# A nanobody against a bacterial aminoacyl-tRNA synthetase

Target sequence: MRMSDEEYFRSCVSKERHLAQLLGHHNVEEFCESAGSLWENATVLPKWTRDWQACGPLLAEYELNIAYQHLPDDPHGKAIHIGTTIVHISDHPSKERALMFAIVKAAITLLEHSRHGKH

Starting nanobody, numbered sequentially like the target: QVQLQESGGGLVQAGGSLRLSCAASGRTSRIHEMGWYRQAPGKERELVATIRRSGGTNYADSVRGRFTIARDNAKNTVYLQMNSLNPEDTAVYYCNAERLNVEEFSFDDYWGQGTQVTVSS

Modelled complex:
């Protein structure tokens, strides 16, 4: 089942909030719900799932390996694999958006293995 | 694989300052974060300060404004400048490094042996 555009947008903002928390940002608040802008106090946080200039540095920092594979049980095409993260390209508005989402999701999964992200 | 050598601990009077150093050697290219933790007698080890490769820092509330963590890019060394010390800062200070483990999609932790800081009144 495919998400609505609104559900997809909210999931992106949710992932960005989660990543912000794992990166050590506190008191993260959303202003302007239609723009999905997250703030730490007076500083706007990057839109990691929506802005390549924000997303790209995650690849370098965590040396993420990206693979494109056609999953045997997915008749709709290719998936993106990063570590244990699997993202189906057909679930996203574009290949570019799928890739940014996969990078953010993988960074979250990796950081949850860090001492700072684990309880 | 990564060895951490602390130095700079010692005895200091309240209100004084110390600078701790931690030099990393070995397989240092994937060290993502370095920092300092401390453990006082009868207490659990607690975070003091960390610095990411990117330069981002984090401090415990109890030391914010008094301690500064910094990194020497050329030497794989981090420093903890400790100012306005009080007796409650007395503890063994441990250097820590988190190294990215690409193969396991995780981080490995490395610890130094610790250096004693004692603050007298």
């Amino acid at each position: 089942m495919r998400m609505s555009d609104e559900e997809y947008f909210r999931s992106c903002v949710s992932k960005e909030r989660h990543l912000a928390q794992l990166l050590g940002h506190h008191n993260v608040e959303e202003f302007c719900e239609s723009a999905g802008s997250l703030w730490e106090n007076a500083t706007v946080l990057p839109k990691w799932t929506r802005d390549w200039q924000a997303c790209g540095p995650l690849l370098a920092e965590y040396e993420l390996n990206i693979a494109y594979q056609h999953l045997p049980d997915d008749p709709h095409g290719k998936a993106i694999h990063i570590g244990t993260t699997i993202v189906h390209i057909s679930d996203h508005p574009s290949k570019e958006r799928a890739l940014m989402f996969a990078i953010v999701k993988a960074a979250i999964t990796l950081l949850e293995h860090s001492r700072h992200g684990k309880h | 694989q990564v060895q951490l050598q602390e130095s700079g601990g010692g005895l200091v009077q309240a209100g004084g300052s110390l600078r701790l150093s931690c030099a990393a050697s070995g397989r240092t290219s994937r060290i993502h974060e370095m920092g300092w933790y401390r453990q006082a007698p009868g207490k659990e080890r607690e975070l003091v300060a960390t610095i990411r490769r990117s330069g981002g820092t984090n401090y415990a509330d109890s030391v914010r404004g008094r301690f500064t963590i910094a990194r020497d890019n050329a030497k794989n060394t981090v420093y903890l400048q400790m100012n306005s010390l009080n007796p409650e800062d007395t503890a063994v200070y441990y250097c820590n490094a988190e190294r990215l483990n690409v193969e396991e999609f995780s981080f490995d932790d490395y610890w130094g042996q610790g250096t004693q800081v004692t603050v007298s009144s």

All structures here are modelled, so every effect on binding is a prediction rather than a measurement.

## Contacts from CDR2 and CDR3

Binder R52, in CDR2, lies against target L23 and hydrogen-bonds to its backbone. Binder D109, in CDR3, forms a salt bridge with target R115. Does R52S + D109E enhance binding?

Result: No, it reduces predicted binding, and the starting design remains the parent, our best so far. The mutant has no reliable pose. Serine may be too short to reach L23, but either swap could be responsible.

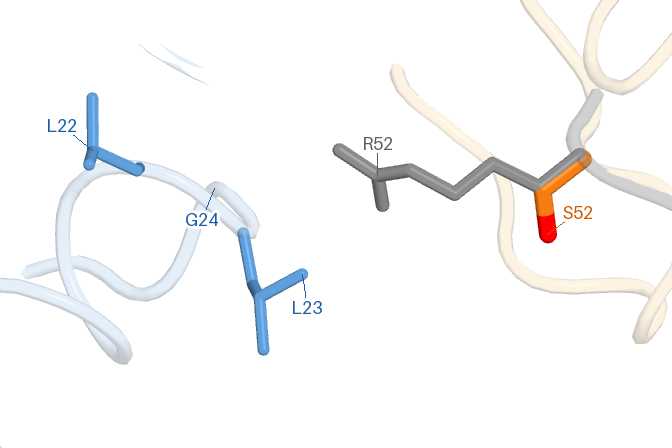
R52S laid onto the parent's pose near target L22, L23 and G24, with the old side chain gray, the new orange and target residues blue. Dashes in these pictures mark polar contacts in a single prediction; some don't hold up in repeat predictions, and the text doesn't count them.

In CDR3, F105 rests on target G83, A106, T109 and L110, while its backbone hydrogen-bonds to target H113. Would F105T bind any differently from the parent?

Result: Yes, far more weakly in the prediction, with no settled placement. Small, polar threonine probably cannot cover this largely nonpolar patch.

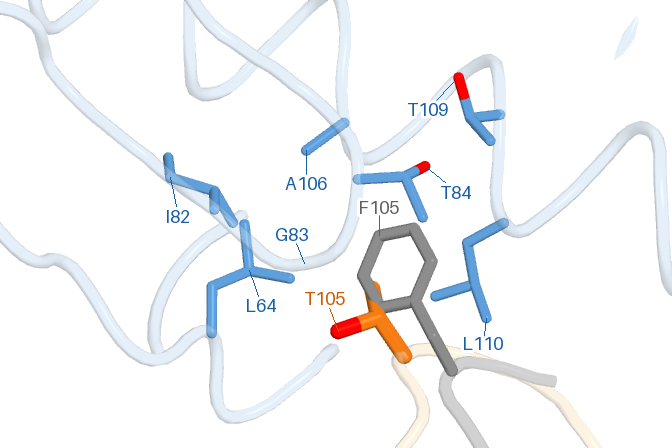
F105T beside target G83, A106, T109 and L110.

Binder L100, in the same loop, nestles against target Y62, E63 and L110. What's the verdict on L100F?

Result: Unfavourable, with much weaker predicted binding and an uncertain pose. Both side chains are hydrophobic, so the ring's bulk may be the problem.

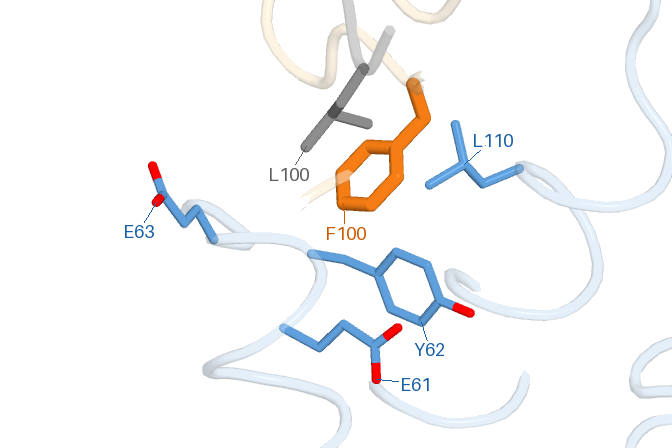
L100F beside target Y62, E63 and L110.

Isoleucine offers those same target residues a side chain of leucine's size. So if we introduce L100I, does binding go down?

Result: Yes, predicted binding drops sharply, and no dependable complex emerges. Isoleucine branches nearer the backbone, suggesting that shape matters as well as volume.

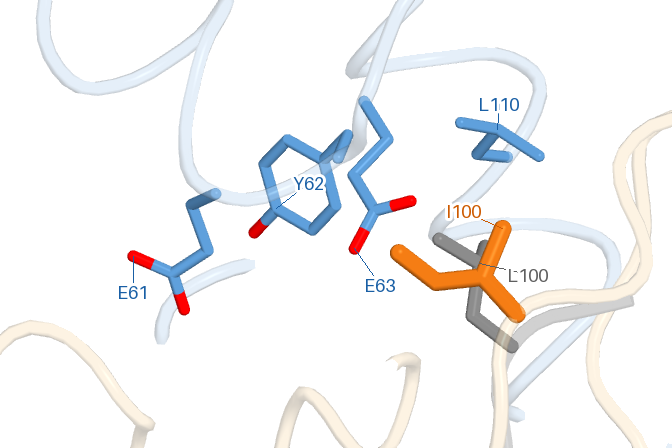
L100I beside target Y62, E63 and L110.

## Around target S114, L110 and L23

E33, in the binder's CDR1, hydrogen-bonds to target H116. What happens to binding when the binder carries E33K?

Result: Predicted binding improves, and this mutant becomes the parent. K33 hydrogen-bonds to target S114 instead. Binder Y37 gains contact with target K118, while binder Y37, N96 and E98 lose hydrogen bonds to target R115. Lysine's long, flexible donor may suit S114, though these exchanges do not clearly explain the gain.

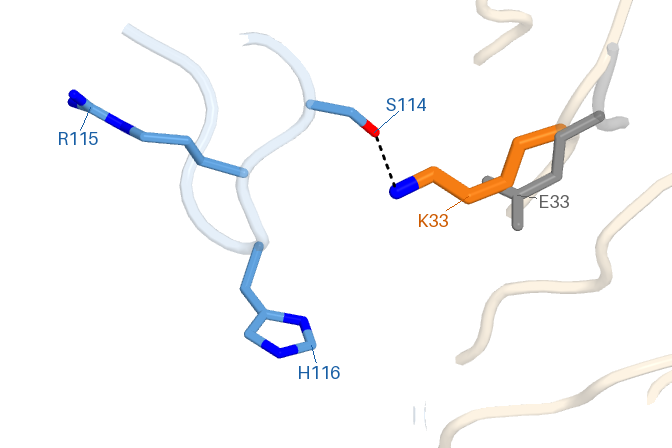
E33K beside target S114, R115 and H116.

Binder F105 covers target G83, A106, T109 and L110, and its CDR3 neighbour F107 covers target Y62, L110, L111 and S114. Does F105Y + F107V improve complementarity?

Result: No, computed binding worsens greatly, leaving no trustworthy pose. The added hydroxyl may resist burial, or valine may leave a gap; the pair cannot tell us which.

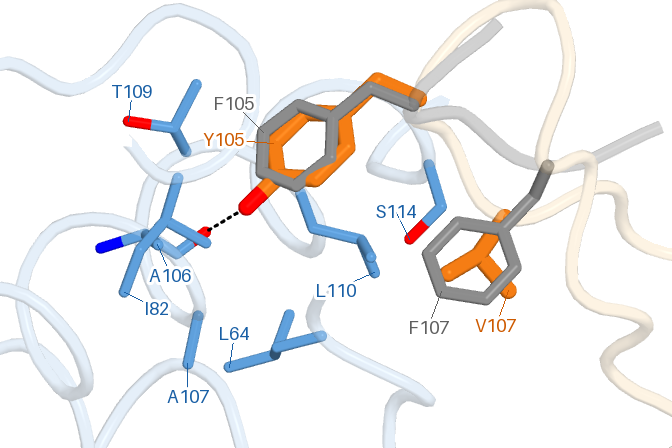
F105Y + F107V beside target A106, T109, L110 and S114.

In the current parent, binder R52 touches target L23 and hydrogen-bonds to the backbone of target L22. Does R52W enhance binding?

Result: Yes, it enhances predicted binding, and we carry it forward. W52 keeps the backbone bond and spreads across target L22, L23 and G24. Tryptophan probably suits this helix end because it combines a hydrogen-bond donor with a broad nonpolar face. Elsewhere, binder H32 meets target Y62, and binder K33 and T57 gain hydrogen bonds to target H116 and G24, respectively.

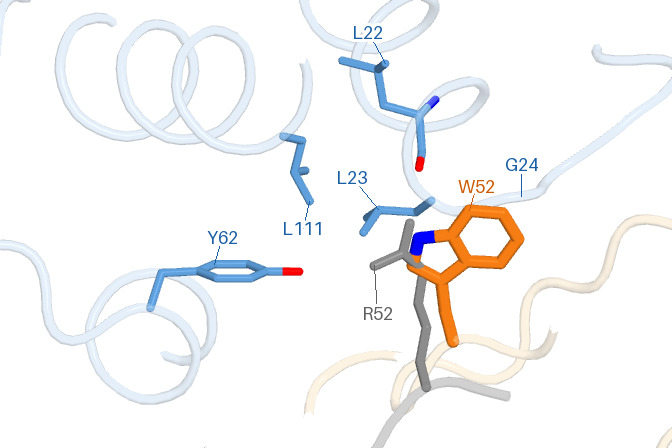
R52W beside target L22, L23 and G24.

## The base of CDR3 and the flank of CDR2

Binder D108, in CDR3, makes no lasting contact with the target. Would D108Y bind any differently from the parent?

Result: Yes, it is predicted to bind far more weakly, without a well-defined pose. Direct contacts offer no explanation, though a bulky ring might disturb the loop carrying binder F105 and F107.

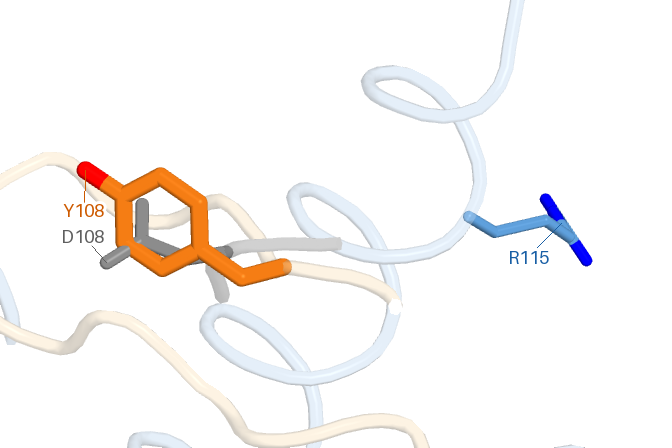
D108Y near target R115.

Binder F107 lies against target Y62, L110, L111 and S114, while binder D108 has no regular partner there. What's the verdict on F107Y + D108K?

Result: Unfavourable, with far weaker computed binding and no convincing placement. A hydroxyl among leucines could be costly, as could the change next door.

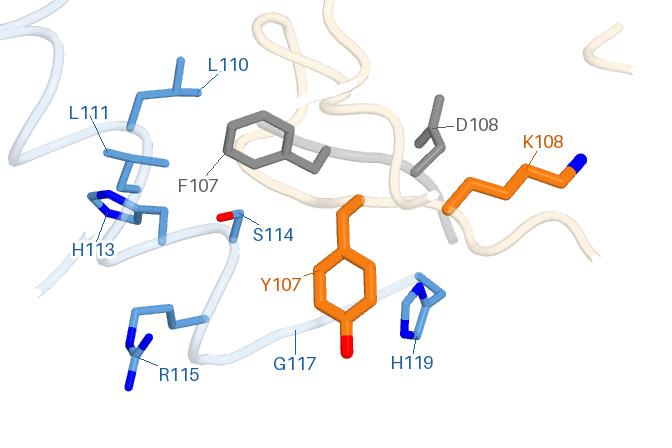
F107Y + D108K near target L110, L111, S114 and R115.

G56, in CDR2, only grazes target L23, G24 and H25. So if we introduce G56L, does binding go down?

Result: Yes, predicted binding drops. Leucine does settle against those residues, and contacts appear with target H26 and K118. However, binder K33 loses its hydrogen bonds to target S114 and H116, and binder W52 loses its bond to target L22. Filling the space may shift the binder away from more useful contacts.

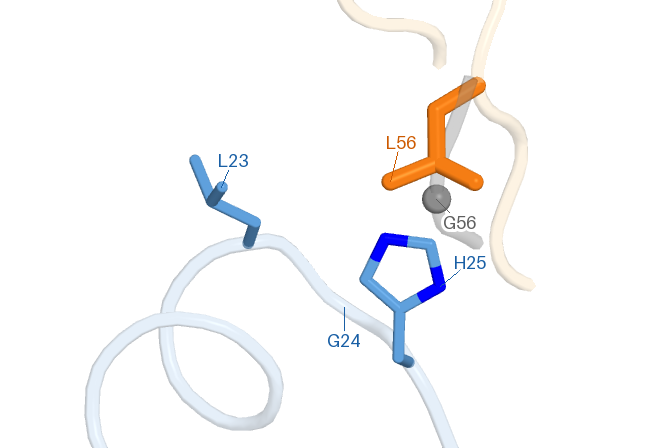
G56L beside target L23, G24 and H25.

Binder D108 still has no stable partner on the target. What happens to binding with D108K alone?

Result: Predicted binding deteriorates greatly, so this swap could by itself account for the F107Y + D108K result. K108 finds no steady partner either. The binder gains contacts with target H26 and K118 but loses hydrogen bonds to target H116 and G24. The effect seems indirect, perhaps through loop shape or repulsion from target R115.

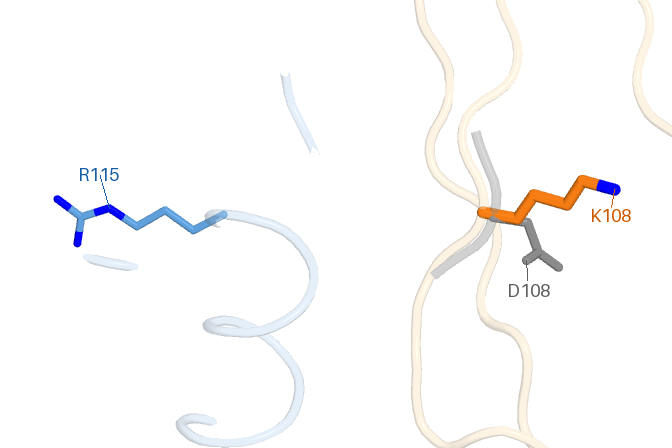
D108K near target R115.

Binder E98, early in CDR3, touches and hydrogen-bonds to target S114. Does E98Y improve complementarity?

Result: No, modelled binding becomes much worse, and the pose is unresolved. Glutamate probably suits this polar, positively charged stretch better than a large neutral ring does.

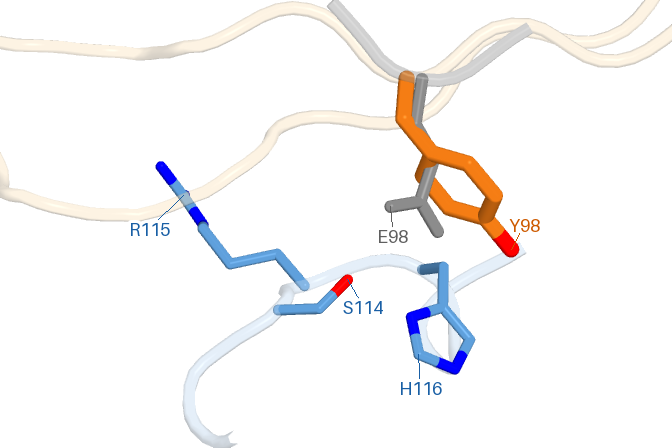
E98Y beside target S114, R115 and H116.

In CDR2, T57 uses its backbone to hydrogen-bond to target G24 and H26, while binder D108 remains unengaged. Does T57I + D108N enhance binding?

Result: Yes, it enhances predicted binding, and both swaps enter the parent. I57 keeps the backbone bonds, and N108 makes no steady contact. Binder H32 and N58 gain hydrogen bonds to target Y62 and H26, respectively. Isoleucine branches like threonine, and asparagine is close to aspartate in size, so both may preserve local shape. Neither can be credited alone.

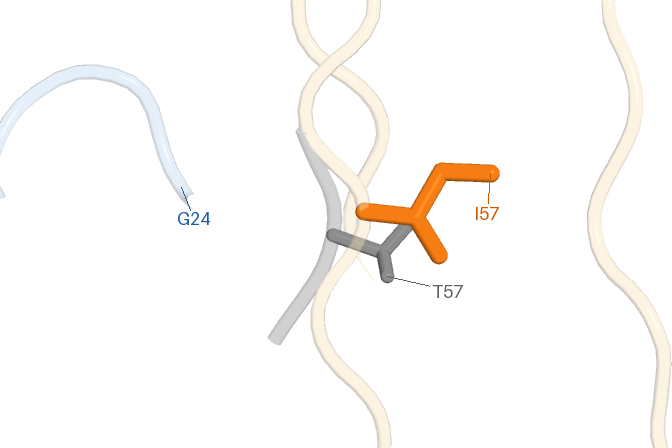
T57I beside target G24.

## The polar rim and the hydrophobic core

Binder S54, in CDR2, just brushes target L23, and binder D109 pairs with target R115. Would S54A + D109Y bind any differently from the parent?

Result: Yes, much more weakly by prediction. A54 still only brushes L23. Y109 leans on R115 and hydrogen-bonds to the backbone of target H113, but the salt bridge is gone, as are binder I57's bonds to target G24 and H26. Those losses plausibly outweigh the new contacts, although the swaps are not tested separately.

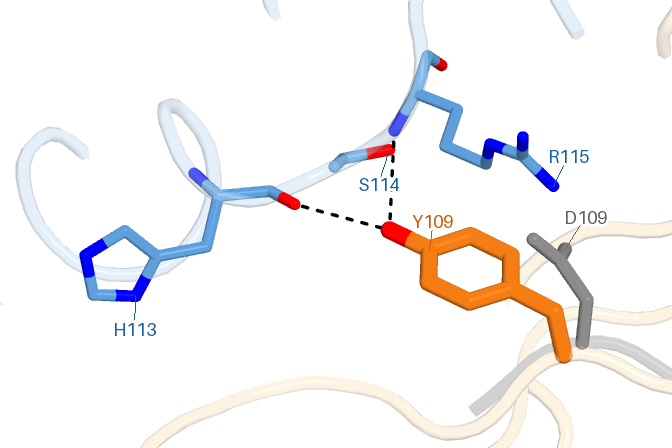
D109Y beside target H113, S114 and R115.

Binder W52 bonds to the backbone of target L22 and covers target L23 and G24. Binder F105 sits on target A106, T109 and L110. What's the verdict on W52G + F105I?

Result: Unfavourable, with far weaker expected binding and no credible pose. Removing both aromatic side chains probably strips packing from two separate patches.

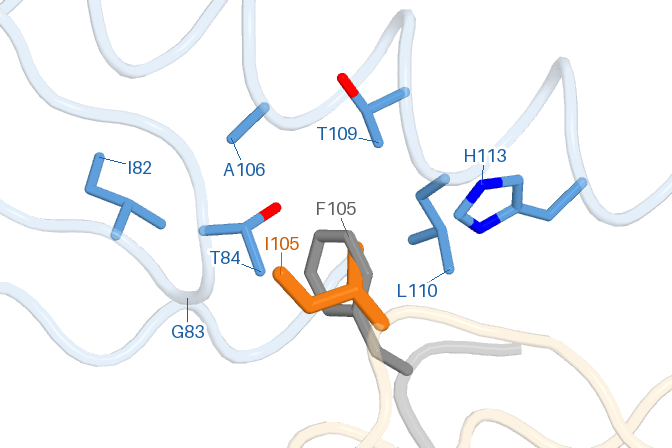
F105I beside target A106, T109, L110 and H113.

Binder L100 still fits against target Y62, E63 and L110. So if we introduce L100M, does binding go down?

Result: Yes, predicted binding drops steeply, and the binder cannot be placed reliably. Flexible methionine fares like phenylalanine and isoleucine, suggesting that this site selects leucine's particular shape.

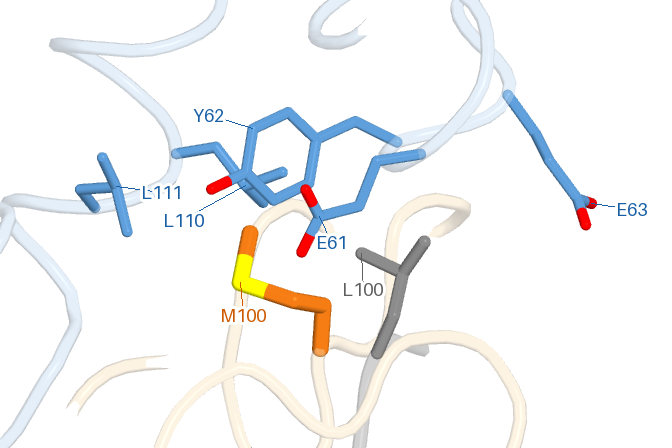
L100M beside target Y62, E63 and L110.

## The whole interface

The best design carries E33K + R52W + T57I + D108N. It has a confidently modelled interface and is predicted to bind far better than the starting nanobody.

Its sequence: QVQLQESGGGLVQAGGSLRLSCAASGRTSRIHKMGWYRQAPGKERELVATIWRSGGINYADSVRGRFTIARDNAKNTVYLQMNSLNPEDTAVYYCNAERLNVEEFSFNDYWGQGTQVTVSS

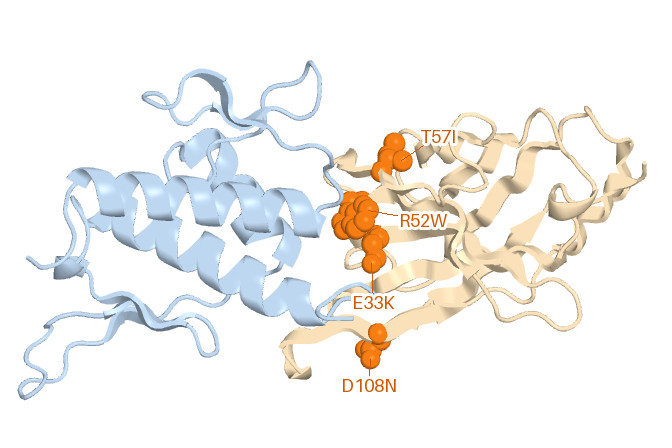
The final complex, with the target pale blue, the binder pale orange and side chains that differ from the start as orange spheres.

So what does this target want from a binder? The predictions favour a hydrophobic CDR3 core around target L110, with leucine at binder position 100 and phenylalanines at 105 and 107. The case for F107 rests mainly on its contacts, since it is never swapped alone. In CDR2, they favour tryptophan at 52 against target L22 to G24, with the backbone at 57 bonded to target G24 and H26.

At the rim, the favoured binder residues are polar: K33 and E98 hydrogen-bond to target S114, while binder D109, R30 and R53 form salt bridges with target R115, E63 and E61, respectively. Binder position 108 does best with a compact aspartate or asparagine, despite making no steady contact.

The predictions argue against replacing binder L100, even with a similar hydrophobe, and against shrinking the aromatic side chains. They also disfavour leucine at 56, tyrosine or lysine at 108, and tyrosine in place of the acid at 98 or, less certainly, 109.